The surface that the binder covered on its target, a phasin domain-containing protein from Bradyrhizobium sp., was a long helical strip, largely nonpolar and interrupted by a few charged side chains. The structures and binding effects described here, however credible, were computed and not measured.

Target sequence: MRQLENDIATLTPATGDDPRTYAPPVNRVMPLPEYVTHRDGVSEIGMLSAEAVVREYENAAKEIEAMGKETAKRCVEITASVVTMLEDVRTTAAHFRKEAQRIFNDIESCSALTEEVRSTCDALKKKIGE

Starting binder, a 90-residue minibinder: SRAARAALDAEIDDGMDILDELGIDADELKRDVFRLVRDTDRLLDLLDDPDSTPAEILRAIARANRAGDDTEDSLEDVTDDFQELKRRNA

Computed backbone of the complex, before any changes:
């Protein structure tokens, strides 16, 4: 009993035998590789079943390869979306850093002015209270 | 004034919470992108390899799709955090 490679063997559990020569799509028996033999018609039926299984395998492999290409395209597009978002975040973060520095400088200026006013008021109170 | 100081303190607390969340979500996005790149590279290698089997490619598709789904979720979280940060500073 001879089965096609791994997948066909599992899908064609049972049926036949021989790498014969060129079994014709047609008939029967030949000096040829006379194998077609029997259990009769079995080898030819086995070949037709094997051909159908191989064709289905090849169709499935083609579909899986197409799915793989679409998946890779999707993944590349997701990566591009991440890069775009991260560029936007980086630009905005730079803006925030600049604004935070401006606010800090304004607070320091206010603190310095407040201290000057306090010192002036303290000097005035001392002068008046004396 | 006290009202102005209380308002400033509340803005600072809200801003720090958003930045903390962005940091957490960005770390997750980084990990998800690493997995996405790894799994995409594997898929591309199998697609270019004439000896690869459909079963190998199908498994790589499943892994790349999971990594893609995770990355899209993490990107959405980072995007939401970022939109909130921008809205507060508009």

The binder's second and third helices lay along this strip from target Tyr57 to Phe96. Leucines and isoleucines supplied much of the packing, while binder Asp69 and Glu72 formed salt bridges with target Arg74. Each mutant of the binder was made from the running best and compared with it.

Lys30→Glu, in the second helix, was predicted to be beneficial. Neither side chain touched the target steadily, but elsewhere binder Ile12, Leu19 and Val78 gained packing against target Ile103, Phe96 and Met85, respectively. Any effect of the charge reversal was presumably indirect. This mutant became the running best.

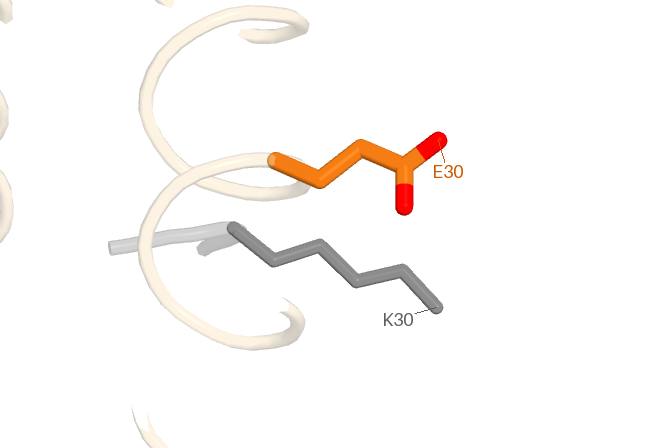
Lys30→Glu, with the old side chain gray and the new one orange; target residues, blue in these close-ups, are too distant to appear. The close-ups each come from a single predicted structure, whose polar contacts are dashed; the text follows the consensus of the predictions, so the two can differ.

Pro54→Asn, in the third helix, was predicted to be neutral. Asparagine preserved the packing on target Tyr57 and Ala61 and also reached Ile64, suggesting that this end of the interface did not depend on the proline ring. The running best was unchanged.

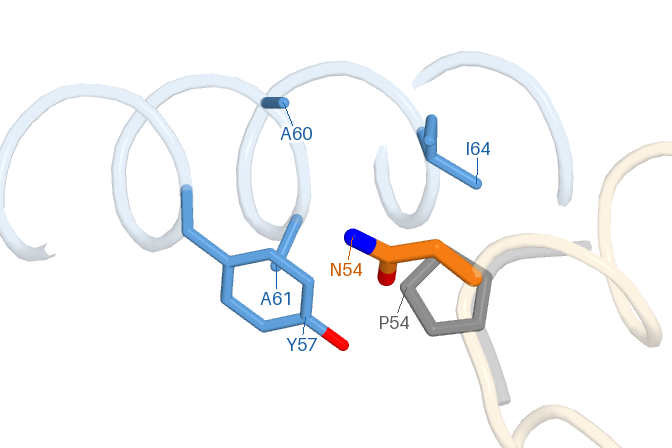
Pro54→Asn beside target Tyr57, Ala60, Ala61 and Ile64.

Leu44→His + Leu47→Phe was predicted to weaken binding and was discarded. In the second helix, histidine only grazed target Ala72, where leucine had packed, and phenylalanine kept target Gly68 and Lys69 but lost Glu65. Binder Leu43 and Pro54 also lost contacts. Rigid rings may have fitted this surface less well than leucines, although the two substitutions were not separated.

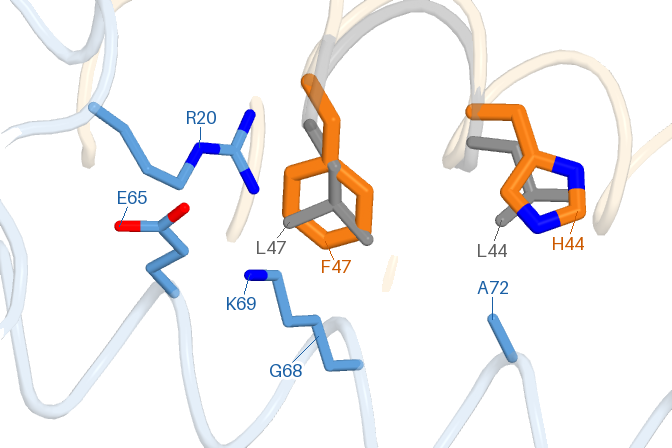
Leu44→His + Leu47→Phe near target Glu65, Gly68, Lys69 and Ala72.

Leu19→Trp + Val37→Asn was predicted to be tolerated, without displacing the running best. The tryptophan, in the first helix, added target Thr92 to leucine's contacts with Ala93 and Phe96. The asparagine, in the second, hydrogen-bonded to target Thr79, which valine had scarcely reached. These gains may have been offset as binder Arg5 and Ile12 lost their hold on target Ile103, Ile107 and Ser111.

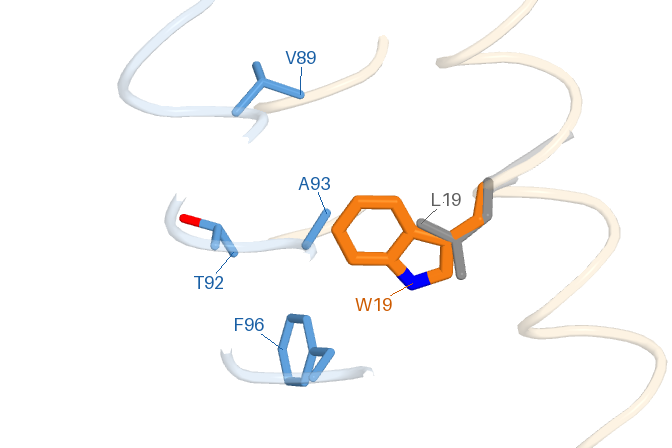
Leu19→Trp against target Val89, Thr92, Ala93 and Phe96.

Thr40→Phe was predicted to destabilize the complex and was not kept. Threonine had packed on target Cys75 from the second helix. The ring extended to target Ala72 and Val76, but binder Leu44 lost its own contact with Ala72. A large side chain here probably crowded its neighbor, so that wider contact did not mean a better fit.

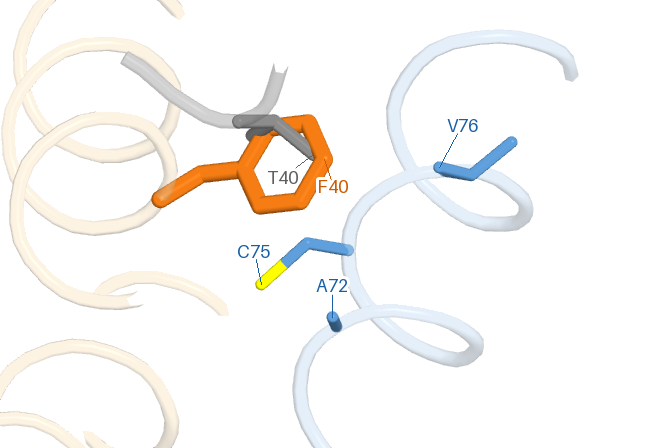
Thr40→Phe facing target Ala72, Cys75 and Val76.

For Leu44→Gln, the predicted effect was neutral, and leucine stayed. Glutamine merely brushed target Ala72 and Val76. Close packing by this residue on Ala72 thus seemed dispensable, which cast some suspicion on Phe47 in the earlier double mutant.

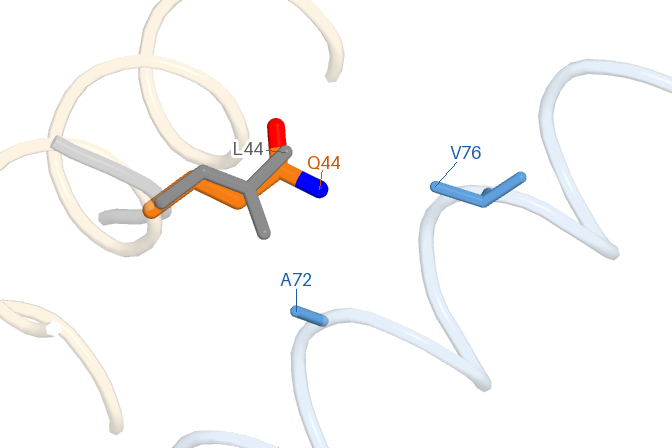
Leu44→Gln near target Ala72 and Val76.

Leu75→Phe, in the third helix, was predicted to leave binding essentially unchanged and was not adopted. Both side chains packed on target Val82 and Met85, while binder Thr79 lost contact with Met85. The patch apparently accepted extra bulk without rewarding it.

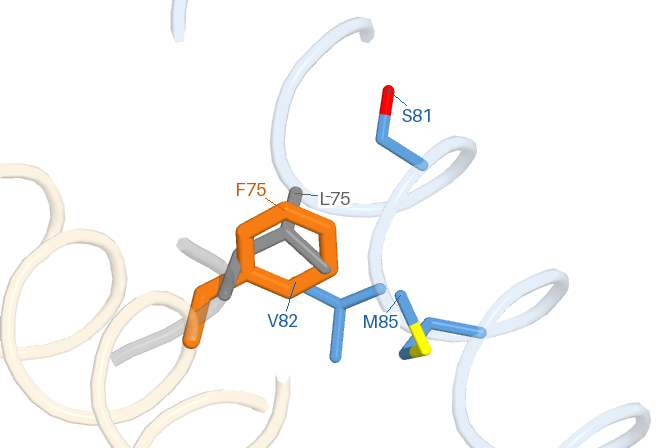
Leu75→Phe beside target Ser81, Val82 and Met85.

Arg5→Tyr + Leu75→Lys was predicted to strengthen binding. Lysine retained the packing on target Val82 and Met85 and both packed against and hydrogen-bonded to Ser81, as suits a hydrocarbon chain with a polar tip. Tyrosine gave up arginine's contacts with target Ile107 and Ser111, and the binder shifted. Its first helix left target Ile103, setting Ile12 against target Leu86 and Asp14 in a salt bridge with target Arg90, though binder Glu11 came near the like-charged target Glu87. Neither substitution could be credited alone, and both entered the running best.

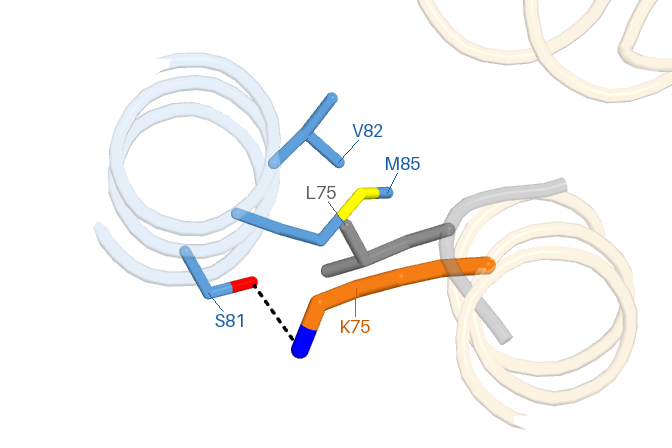
Leu75→Lys against target Ser81, Val82 and Met85.

Ala26→Ile, in the loop after the first helix, was predicted to impair binding and was dropped. Isoleucine packed on target Leu86, where alanine had made no lasting contact. However, the binder moved: its Ile12 returned from target Leu86 to Ile103, and its Asp14 parted from target Arg90. The new side chain may have competed with the first helix for Leu86.

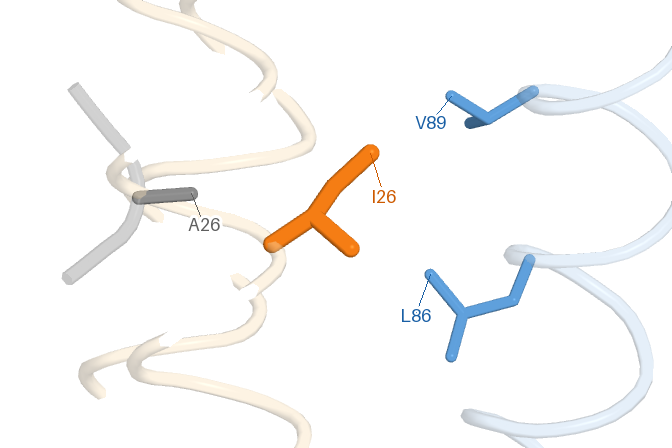
Ala26→Ile near target Leu86 and Val89.

Pro54→Asn + Gly68→Ala was predicted to be neutral, so the running best stood. Asparagine again added target Ile64. Alanine, in the third helix, lightly touched target Arg74 and Ile78, as glycine had, and also Cys75. There seemed to be room for a methyl group but little to gain from it.

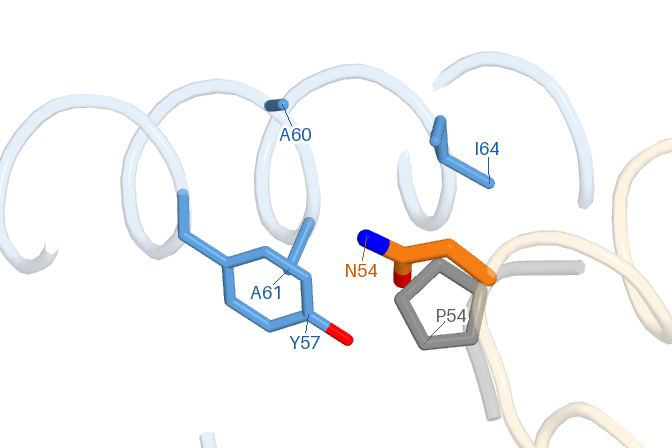
Pro54→Asn alongside target Tyr57, Ala60, Ala61 and Ile64.

Asp14→Tyr + Gly68→His was predicted to be deleterious and was set aside. Histidine hydrogen-bonded to target Arg74 and packed on Arg74, Cys75 and Ile78, but tyrosine found no steady partner in place of the salt bridge to target Arg90. The binder shifted, its Ile12 and Ile18 leaving target Leu86 and Val89. The lost charge, the added bulk or both could have been responsible.

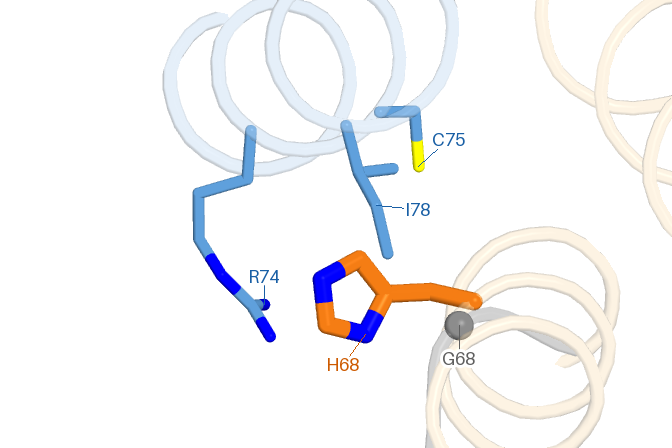
Gly68→His against target Arg74, Cys75 and Ile78.

Arg66→Asp was predicted to have no appreciable effect and was not retained. This third-helix position made no stable contact with the target in either form, consistent with its indifference to charge.

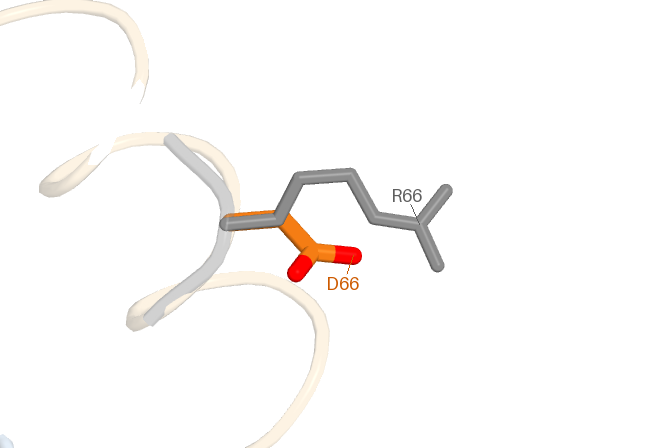
Arg66→Asp, with no target residue near enough to be drawn.

Met16→Phe + Pro54→Asn was predicted to be tolerated, with no change to the running best. Phenylalanine took over methionine's packing on target Leu86, while binder Ile12 and Leu19 lost theirs. Asparagine exchanged target Tyr57 for Ile64. Contacts appeared to be redistributed without net gain.

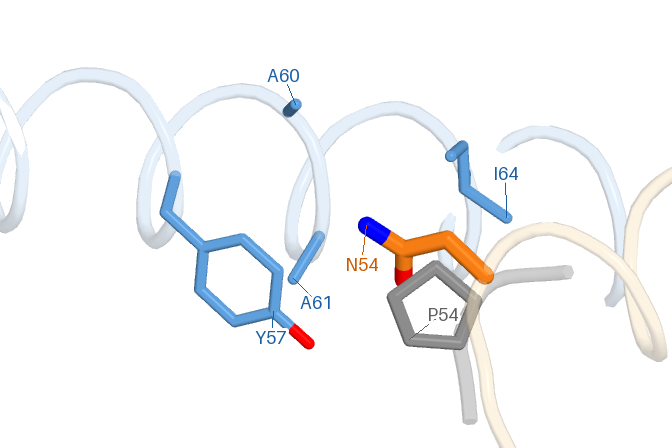
Pro54→Asn near target Tyr57, Ala60, Ala61 and Ile64.

Met16→Phe alone was predicted to be neutral, and methionine remained. The ring again packed on target Leu86 and binder Leu19 again lost that contact, suggesting that one nonpolar group had simply replaced another.

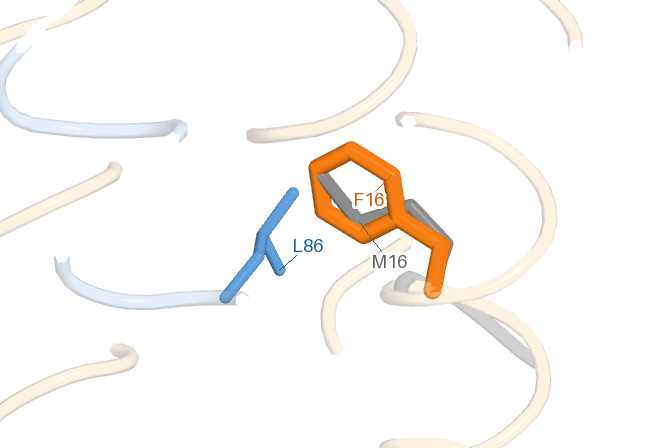
Met16→Phe against target Leu86.

Glu11→Met + Leu43→Met was predicted to be severely damaging and was rejected. Binder Met43 covered target Gly68, Thr71 and Ala72 as leucine had. Met11 removed the like-charge pairing with target Glu87, but also lost a backbone hydrogen bond with target Arg90. The binder shifted, breaking its Asp14 salt bridge and the packing of its Ile12 and Ile18 on target Leu86 and Val89. This pattern pointed toward the first helix, although neither substitution was tested alone.

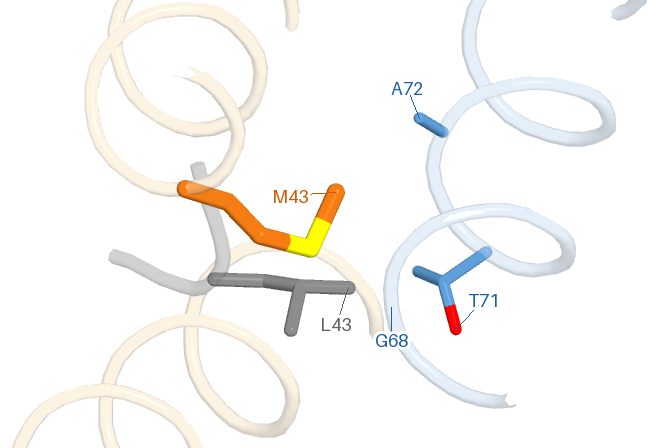
Leu43→Met over target Gly68, Thr71 and Ala72.

Pro54→Asn, by itself on the current running best, was predicted to be neutral and was not carried forward. It kept target Tyr57 and Ala61, added Ile64 and made a backbone hydrogen bond with target Asp7, while binder Ile12 lost target Leu86. The extra local contacts brought no evident advantage.

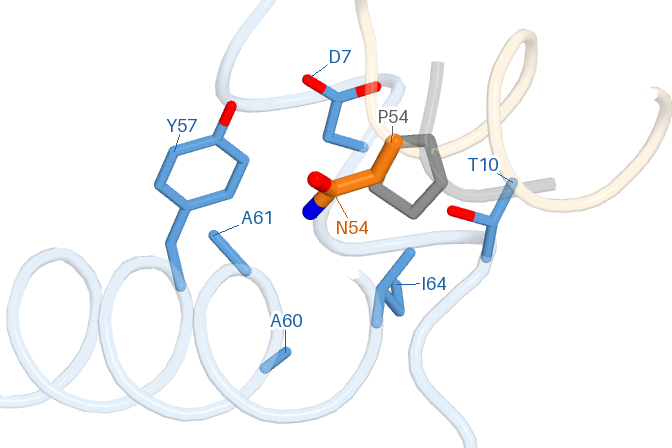
Pro54→Asn among target Asp7, Thr10, Tyr57, Ala60, Ala61 and Ile64.

Ile57→Thr + Ala64→Gln, both in the third helix, was predicted to impair binding greatly and was abandoned. Isoleucine had packed on target Ile64, and alanine had lain in slight contact with target Thr71 and Cys75. The mutant could not be placed reliably on the target, so its contacts were unknown. Reduced nonpolar packing and crowding by glutamine were both possible causes.

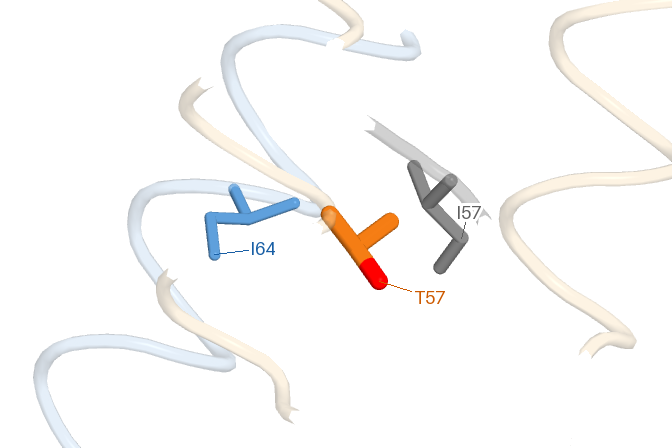
Ile57→Thr near target Ile64, with the mutant laid onto the earlier design's pose.

Ile57→Tyr was predicted to weaken binding sharply and was not kept. Tyrosine lost the packing on target Ile64 and formed no steady replacement. Binder Leu47 and Pro54 also lost target Glu65 and Tyr57, and binder Ile12 lost target Leu86. The compact, branched isoleucine probably helped to seat this end of the binder.

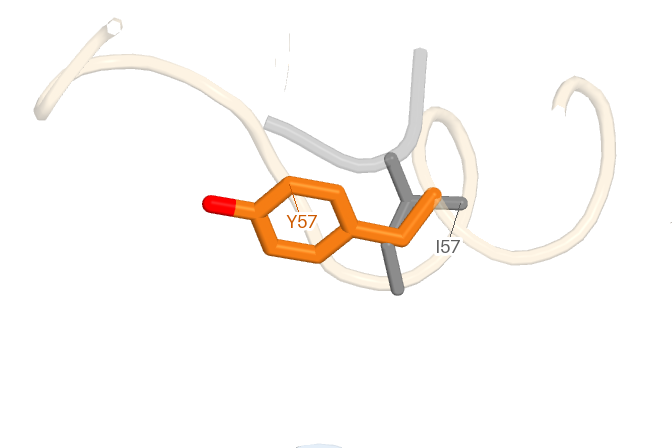
Ile57→Tyr, with no target residue close enough to be shown.

The best design overall carried Arg5→Tyr + Lys30→Glu + Leu75→Lys. It was predicted to bind far better than the starting design, and its interface was modelled with confidence.

Final binder: SRAAYAALDAEIDDGMDILDELGIDADELERDVFRLVRDTDRLLDLLDDPDSTPAEILRAIARANRAGDDTEDSKEDVTDDFQELKRRNA

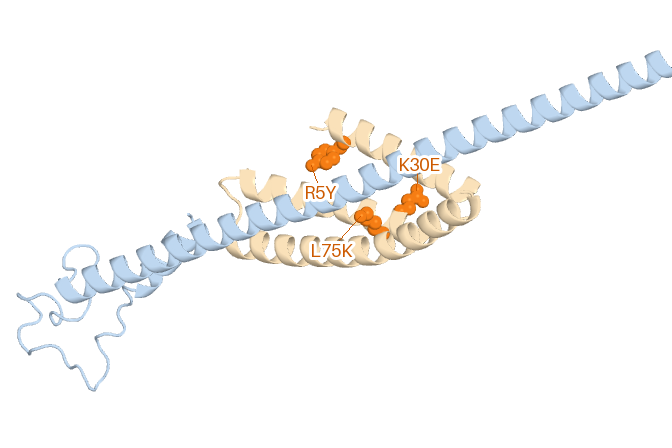
The final complex, with the target pale blue, the binder pale orange and the side chains that differ from the start as orange spheres.

The predictions favored nonpolar packing along the whole strip, with polar partners at specific points. At one end, binder Ile57, Leu58 and Ile61 covered target Ile64 and Met67, with isoleucine preferred at position 57. Binder Leu43 and Leu47 lay over target Gly68, and a small residue suited binder position 40, opposite target Cys75. Binder Asp69 and Glu72 met target Arg74, while binder Lys75 combined packing on target Val82 and Met85 with a hydrogen bond to Ser81. Farther along, binder Phe82 and Leu85 covered target Val89 and Phe96.

The favored pose also placed the first helix's nonpolar Ile12, Met16, Ile18 and Leu19 on target Leu86 and Val89, with its acidic Asp14 and Glu21 facing target Arg90 and Arg97. Every mutant that lost the Asp14 salt bridge was predicted to bind less well. Binder positions 16, 44, 54 and 66 accepted some variation. The predictions argued against aromatic rings at binder positions 40 and 57, added bulk at loop position 26, and substitutions that drew the first helix away from target Leu86 and Arg90.